# Side chains at the interface of a minibinder and a methyltransferase

The target is a methyltransferase, possibly just one domain of it: MSTTKTLALWVAYGQNGVVGSIRHAEDGYVVTMAGSDAATGTYPNLASAKGALHSHMAPGSDWPRFQEH

The starting minibinder: SNPNSLPEDVEAGTTLPLTDDFVKDVEAWLKKLGLTAPKEVLEKAKEALKKGEPPVIASDPNTLYVVSKDGEPYTASFRPNKDGTVEIVILKVN

A model of the two together, with the target as the first chain:
């Protein structure tokens, strides 16, 4: 049982709704694309996670809007 | 739509053709920004992009990609387009 003051979840929105999420976990930032049960990967910082999420979006898609929850 | 200005998260971006000179072209672009990246990391990114997949750069701690200037860390992402070009996005690591 630990205090999670820095634990956070970001949801990424594209043109047609949610395209993925980033979860701040104990061992890094976990990226999961919409429609997939398995994480794309775990990244050492939020910037890398955002870049990875964007790189897995459909070609030509604009940079997503990340909303922290 | 596709805005003319960079999103708040993005430090820099460009689109480059995926040719035999891709790594050289990326290195030249980074140099204009005052940034560097390990050549072997860029070669791995090129290989993944030629297969039509986004590079897997940071899923393994030993493959962390850091682009740096004056000790400030940055990361880069690569996304292939249908027209044979690659979108490259630089983000500052906070």
């Amino acid at each position: 049982m630990s205090t999670t003051k820095t634990l956070a979840l970001w949801v990424a929105y594209g043109q047609n709704g949610v395209v993925g999420s980033i979860r701040h976990a104990e061992d890094g930032y976990v990226v999961t694309m919409a429609g997939s049960d398995a994480a794309t990967g775990t990244y050492p910082n939020l910037a890398s996670a955002k870049g990875a999420l964007h790189s897995h979006m459909a070609p030509g898609s604009d940079w997503p809007r990340f909303q922290e929850h | 739509s596709n805005p003319n200005s960079l999103p708040e998260d993005v430090e820099a971006g460009t689109t480059l053709p995926l040719t035999d000179d891709f790594v050289k072209d990326v290195e030249a672009w980074l140099k204009k920004l005052g940034l560097t990246a390990p050549k072997e990391v860029l070669e791995k990114a090129k290989e993944a992009l030629k297969k039509g997949e986004p590079p897997v750069i940071a899923s393994d701690p030993n493959t962390l990609y850091v682009v740096s200037k004056d000790g400030e860390p940055y990361t880069a992402s690569f996304r292939p387009n249908k027209d044979g070009t690659v979108e490259i996005v630089i983000l500052k690591v906070n």

All structures and binding effects here are computational predictions, not measurements.

## Around the target's His54

The first candidate puts methionine in place of Pro54 and histidine in place of Arg79 on the binder. Pro54, in a loop, rests against the target's Ser55 and His56. Arg79, on a strand, lies along target His54, Ser55 and Ser61, hydrogen-bonding to His54 and the Ser61 backbone. In the prediction, the pair appears highly detrimental to binding, and the starting design remains the baseline. No reliable complex emerges, so the loss cannot be assigned to either mutation.

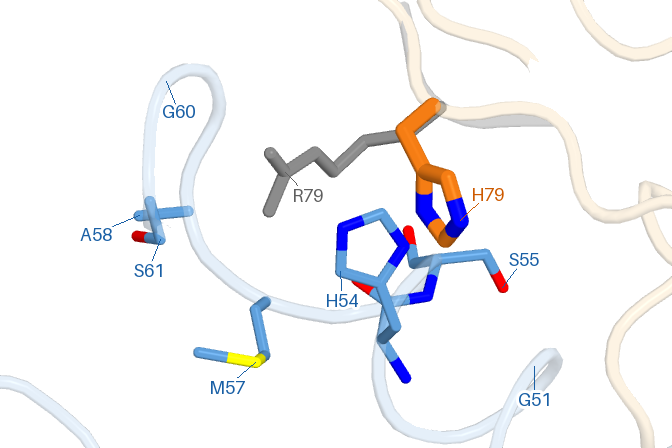
Histidine in place of binder Arg79, overlaid on the baseline pose near target His54, Ser55 and Ser61, with the old side chain gray, the new one orange and the target blue. Only one of the repeated predictions is pictured each time, with dashes for its possible hydrogen bonds; the discussion ignores those that don't recur across predictions.

Next come tyrosine in place of the same Arg79 and glycine in place of Pro7, a loop residue touching target Trp63. The model output is severely impaired binding, with no dependable pose. Glycine leaves no side chain to meet the indole, and a rigid aromatic may follow the surface less well than arginine.

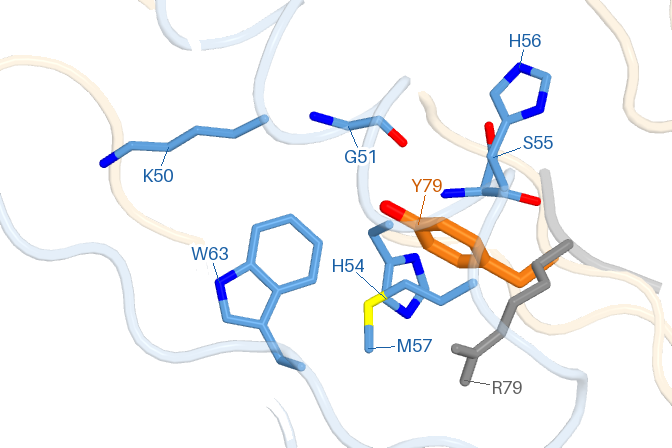
Tyrosine in place of binder Arg79, overlaid on the baseline pose near target His54 and Ser55.

The binder then takes glutamine in place of Asn2, isoleucine in place of Leu64, glutamine in place of Asn81 and aspartate in place of Glu87. The first two positions make no lasting target contact; Asn81 grazes target Pro59 and Gly60, and Glu87 grazes His54. My guess from the prediction is that binding weakens greatly. The placement becomes uncertain, which such marginal contacts do not explain.

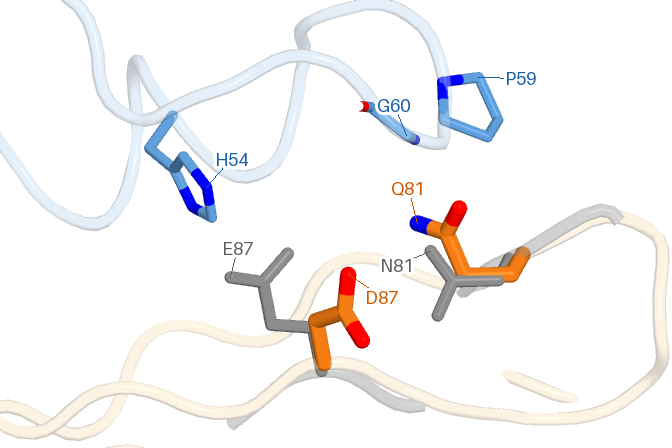
Aspartate in place of binder Glu87 and glutamine in place of Asn81, overlaid on the baseline pose near target His54, Pro59 and Gly60.

## Beside the target's Tyr43, Ala47 and Trp63

Methionine in place of Ala58, a binder loop residue against target Tyr43, comes with lysine in place of Phe78, a strand residue that brushes target Ser55. The combination appears very detrimental to modelled binding and yields no trustworthy complex. Methionine may be too long for the space beside Tyr43, though losing the phenylalanine could also unsettle the binder's sheet.

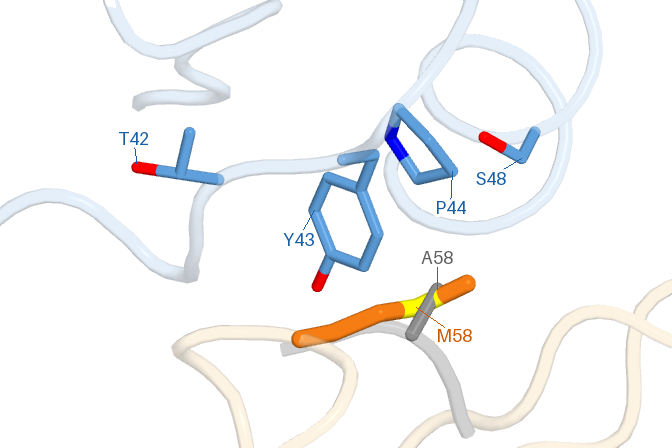
Methionine in place of binder Ala58, near target Tyr43, Pro44 and Ser48.

Another candidate has tyrosine in place of Phe78 and tryptophan in place of Leu91, whose side chain extends from a binder strand to target Ala47 and Trp63. The model returns much poorer binding and cannot settle on a pose. Tyrosine adds only a hydroxyl, so I suspect the bulky indole fits badly where leucine sat.

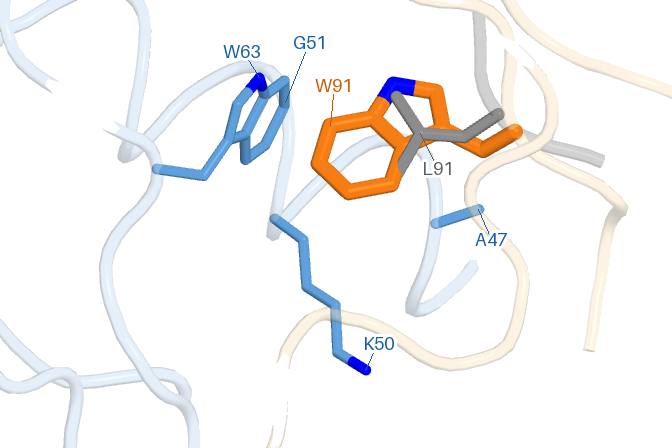
Tryptophan in place of binder Leu91, near target Ala47, Lys50 and Trp63.

Glutamine in place of that same Leu91 is paired with valine in place of Leu64, the binder loop residue with no lasting contact. Going by the prediction, my guess is that this sharply weakens binding. Again there is no credible complex. Glutamine is near leucine in size, so the site may need a particular nonpolar shape, although the valine could contribute.

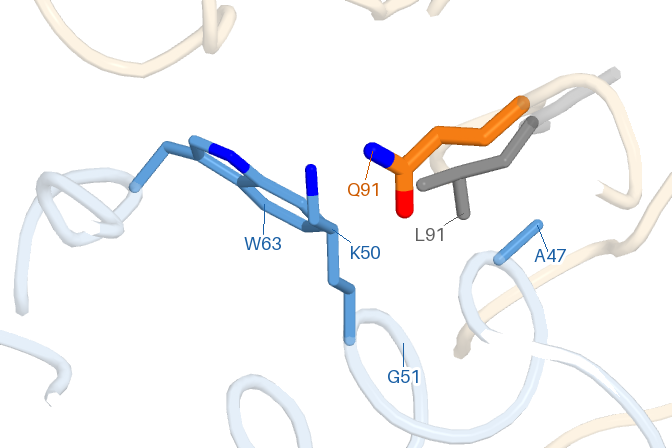
Glutamine in place of binder Leu91, overlaid on the baseline pose near target Ala47 and Trp63.

Now the binder receives arginine in place of Gly13, proline in place of Ala58, proline in place of Leu64 and asparagine in place of Lys82. Ala58 contacts target Tyr43, Lys82 skims target Pro59, and the others have no regular partner. The set appears beneficial to predicted binding and becomes the baseline, with all four mutations carried forward.

Binder Arg13 forms a salt bridge with target Asp62, while Pro58 only grazes target Pro44. Binder Ile57 and Pro61 now meet target Ala52 and Pro44, respectively. Binder Ser77 gains a hydrogen bond to target His54 as Arg79 loses its own, and binder Thr75 loses its bond to target Ser48. The new charge pair and stiffer loops may both help, but neither is tested alone.

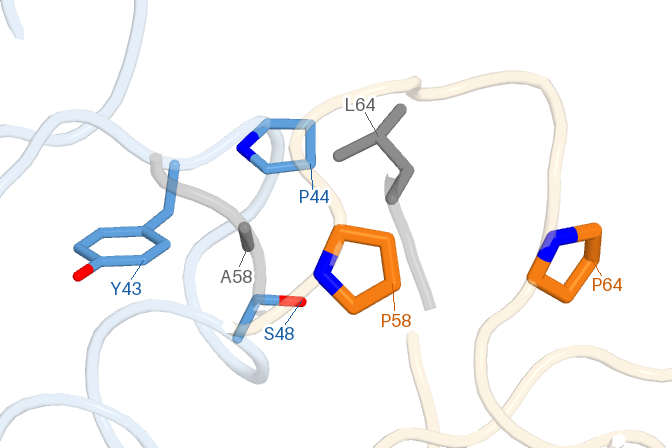
Proline in place of binder Ala58 and of Leu64, with target Tyr43, Pro44 and Ser48.

## Along the target's helix and the following loop

The next mutations are methionine in place of Pro7, tyrosine in place of Val10, glutamine in place of Arg79 and threonine in place of Val93. Pro7 and Val10 touch target Trp63, Arg79 spans the target from His54 to Ser61, and Val93 meets target Asn45. The model output is impaired binding. Met7 leaves the target and Tyr10 hardly reaches Trp63, although binder Asp9 now hydrogen-bonds to it. Gln79 bonds to the target backbone at His54 and Ala58 but covers less surface, while Thr93 touches target Asn45 and Ala47. Thinner packing is a plausible cause.

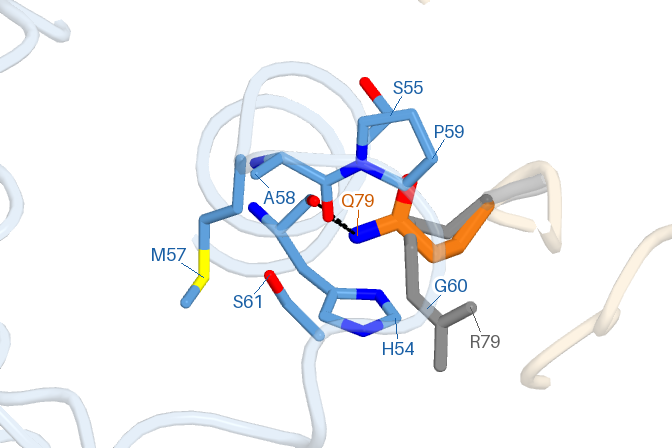
Glutamine in place of binder Arg79, near target His54, Ala58 and Ser61.

Tyrosine in place of Asp9 accompanies lysine in place of Pro54, glutamate in place of Thr75 and asparagine in place of Pro80. Asp9 forms a salt bridge with target Lys50, Pro54 contacts target Ser55 and His56, Thr75 touches target Ala47, and Pro80 shares a backbone hydrogen bond with target Gly60. My guess, on the model's evidence, is far weaker binding. No reliable pose remains. Removing a charge pair while putting charges at packing positions could account for that.

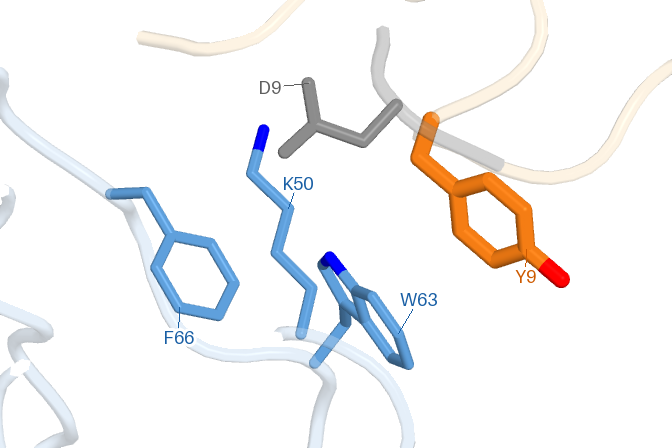
Tyrosine in place of binder Asp9, near target Lys50, Trp63 and Phe66.

Phenylalanine in place of Val10 and arginine in place of Leu91 alter two binder residues touching target Trp63; Leu91 also meets target Ala47 and Lys50 in this baseline. These appear strongly detrimental to computed binding, leaving the pose unresolved. The ring may crowd Trp63, and arginine would bring positive charge close to Lys50.

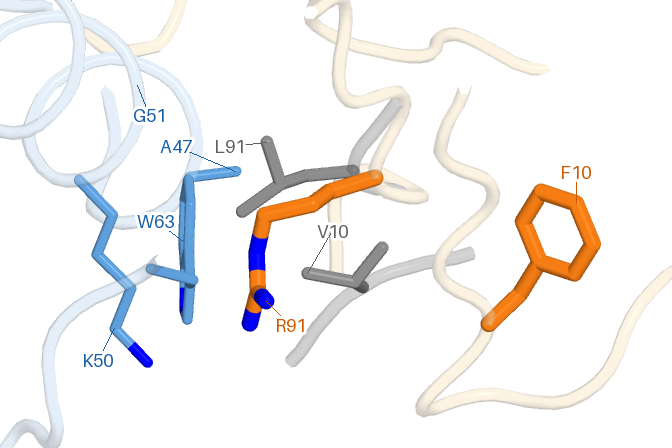
Arginine in place of binder Leu91 and phenylalanine in place of Val10, overlaid on the baseline pose near target Lys50 and Trp63.

The following candidate has leucine in place of Pro54, arginine in place of Phe78, glutamine in place of Arg79 and lysine in place of Glu87. The first three lie by target Ser55, Phe78 only marginally, while Glu87 sits near the like-charged target Asp62. The model reports impaired binding. Lys87 pairs with Asp62 and bonds to the target backbone at Gly60 and Ser61, but binder Arg13 loses its salt bridge, so one charge pair seems merely to replace another. Leu54 loses touch with the target, and Gln79 again covers less of it than arginine.

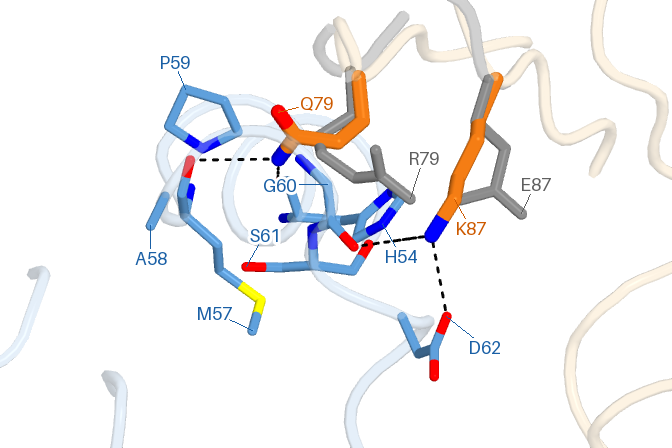
Glutamine in place of binder Arg79 and lysine in place of Glu87, near target His54, Ser61 and Asp62.

Leucine in place of Pro54 returns with tryptophan in place of Ser59, serine in place of Arg79 and valine in place of Pro80. Binder Ser59 brushes target Thr42 and Pro44; the others line the target between His54 and Ser61. My guess from the model is that binding is essentially unchanged, and the baseline stays. Leu54 keeps proline's contacts this time, while Ser79 and Val80 barely reach the target. Trp59 settles against target Pro44, and the backbone of binder Phe78 bonds to target Ser55. These gains may offset the losses, so Arg79 is not indispensable.

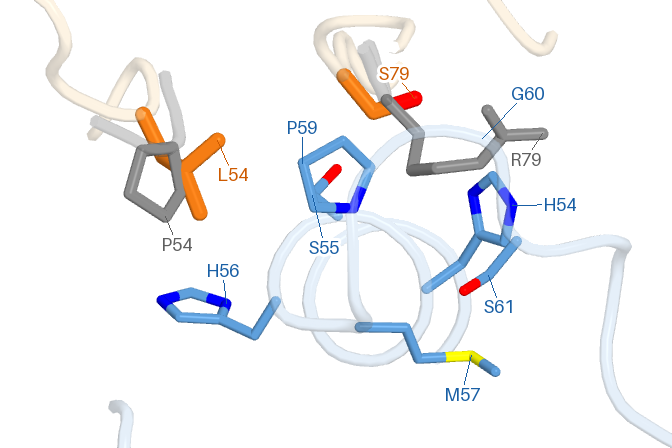
Serine in place of binder Arg79 and leucine in place of Pro54, near target His54, Ser55 and His56.

## From the target's Pro44 to Trp63

Glutamate in place of Pro61 changes a binder loop residue lying on target Pro44. With it comes aspartate in place of Ser77, which sits against target Gly51 and hydrogen-bonds to His54. The pair appears very detrimental to predicted binding, with no convincing complex. A glycine in a helix allows close approach, and a carboxylate there would probably be costly to strip of water.

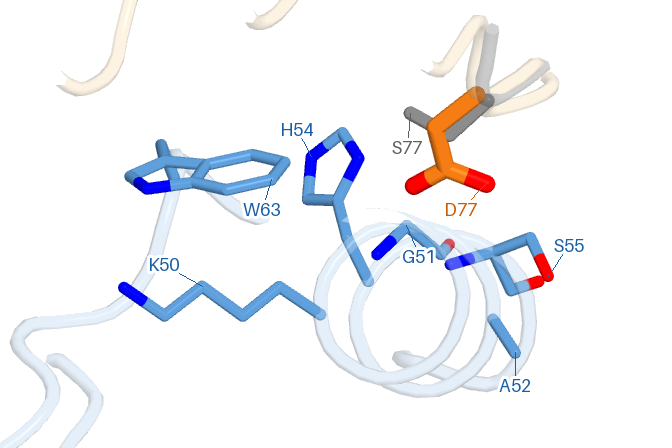
Aspartate in place of binder Ser77, overlaid on the baseline pose near target Gly51 and His54.

Then come tyrosine in place of Arg13, leucine in place of Ile57, lysine in place of Glu87 and methionine in place of Leu91. Arg13 pairs with target Asp62, with Glu87 nearby; Ile57 contacts target Tyr43 and Ala52, and Leu91 contacts target Ala47, Lys50 and Trp63. The model output is greatly impaired binding, without a secure pose. The lost salt bridge may matter, as may the altered shapes of two hydrophobic side chains.

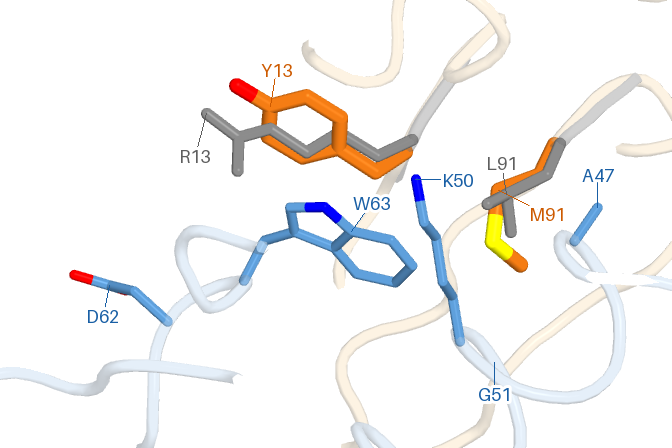
Methionine in place of binder Leu91 and tyrosine in place of Arg13, near target Lys50, Asp62 and Trp63.

Phenylalanine in place of Ser59 and of Pro80 joins tyrosine in place of Leu91 and serine in place of Val93. These binder positions lie by target Pro44, Gly60, Trp63 and Asn45, respectively. My guess from the computation is that they weaken binding drastically. The complex is again poorly defined. Since tryptophan is accommodated at 59 in an earlier candidate, I suspect Tyr91 more than Phe59.

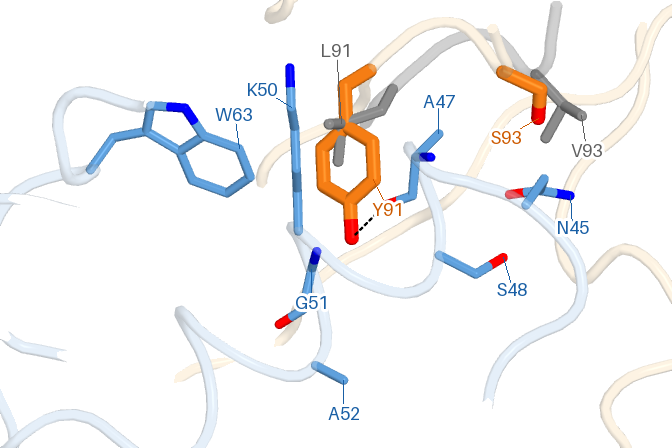
Tyrosine in place of binder Leu91 and serine in place of Val93, near target Asn45, Ala47 and Trp63.

Arginine in place of Lys46, in a binder helix, is combined with valine in place of Pro55, on a strand. Neither original residue keeps contact with the target. The pair appears highly beneficial to predicted binding, and both mutations enter the baseline.

The new side chains make no steady target contact either. Instead, binder Val56 now packs against target Ser48 and Ala52, and binder Tyr65 hydrogen-bonds to target Asn45. Binder Ile57 gives up target Ala52, Ser77 its bond to His54, and Arg79 its contact with Gly60. Valine suits a strand and restores the backbone NH that proline lacks, so it may reposition its neighbor, though Arg46 could share the credit.

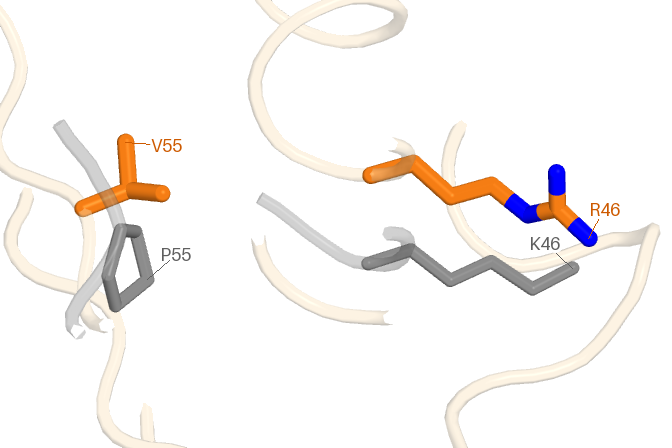
Valine in place of binder Pro55 and arginine in place of Lys46, with no target residue close enough to draw.

Leucine in place of Val10, against target Trp63, comes with isoleucine in place of Glu87, which skims target His54. The model gives impaired binding. Leu10 still touches Trp63, Ile87 packs on His54, and binder Asp9 and Val56 gain contacts, while binder Arg79 loses a hydrogen bond to the target's Ala58 backbone. That loss may contribute, but the contacts offer no clear explanation.

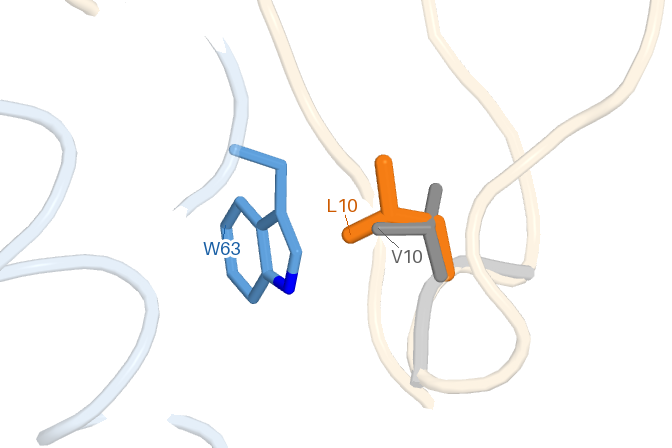
Leucine in place of binder Val10, beside target Trp63.

Another set places glutamate in place of Pro7, proline in place of Asp60, lysine in place of Asn81 and leucine in place of Lys92. Pro7 rests on target Trp63; the others only graze the target, near Pro44, Pro59 and Ala47, respectively. My guess from the prediction is that binding weakens considerably. Pro60 picks up target Tyr43, and Lys81 and Leu92 stay marginal, but Glu7 leaves the interface. Losing proline's ring against the indole is a likely contributor.

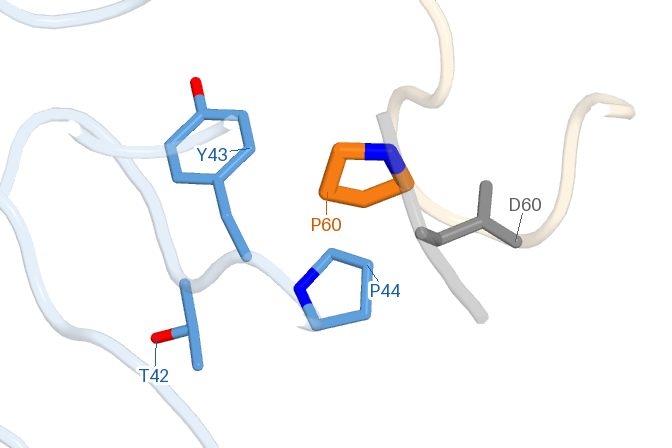
Proline in place of binder Asp60, near target Thr42, Tyr43 and Pro44.

## What the target asks of a binder

The best design is the baseline carrying Arg13, Arg46, Val55, Pro58, Pro64 and Asn82, with a confidently modelled interface and predicted binding far better than at the start.

Its sequence: SNPNSLPEDVEARTTLPLTDDFVKDVEAWLKKLGLTAPKEVLEKAREALKKGEPVVIPSDPNTPYVVSKDGEPYTASFRPNNDGTVEIVILKVN

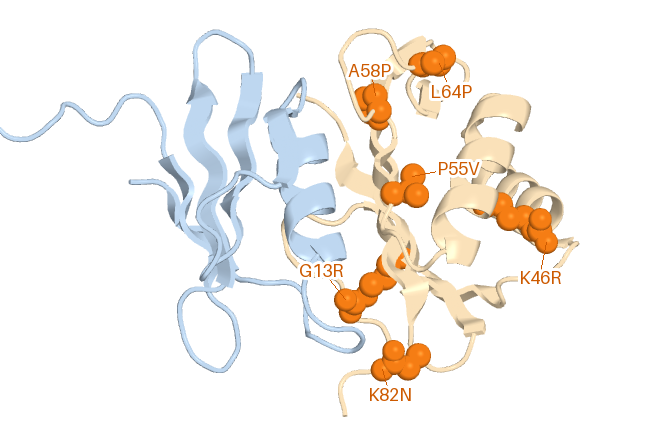
The final complex, with the target pale blue, the binder pale orange and side chains that differ from the start as orange spheres.

The predictions favor compact nonpolar side chains around target Trp63, supplied by binder Pro7, Val10, Val89 and Leu91. Every candidate altering position 7, 10 or 91 fares worse, though always alongside other mutations. Binder Asp9 supplies a negative partner for target Lys50.

Along the target's helix, they favor small binder residues: Thr75 against Ala47 and Ser48, Ser77 against Gly51, Val56 against Ser48 and Ala52, and Pro54 against Ser55 and His56. At the helix's start, binder Pro61 meets target Pro44, while Tyr65 and Val93 meet Asn45. At its other end, binder Arg79 offers a long hydrogen-bond donor to target His54 and the backbone of the following loop, although one candidate holds level without it.

The modelled results argue against added bulk around target Trp63, new charges at close-packed positions, and assuming that extra contacts mean better binding. They also favor attention to the binder's own backbone, since a large predicted gain comes from mutations with no steady target contact.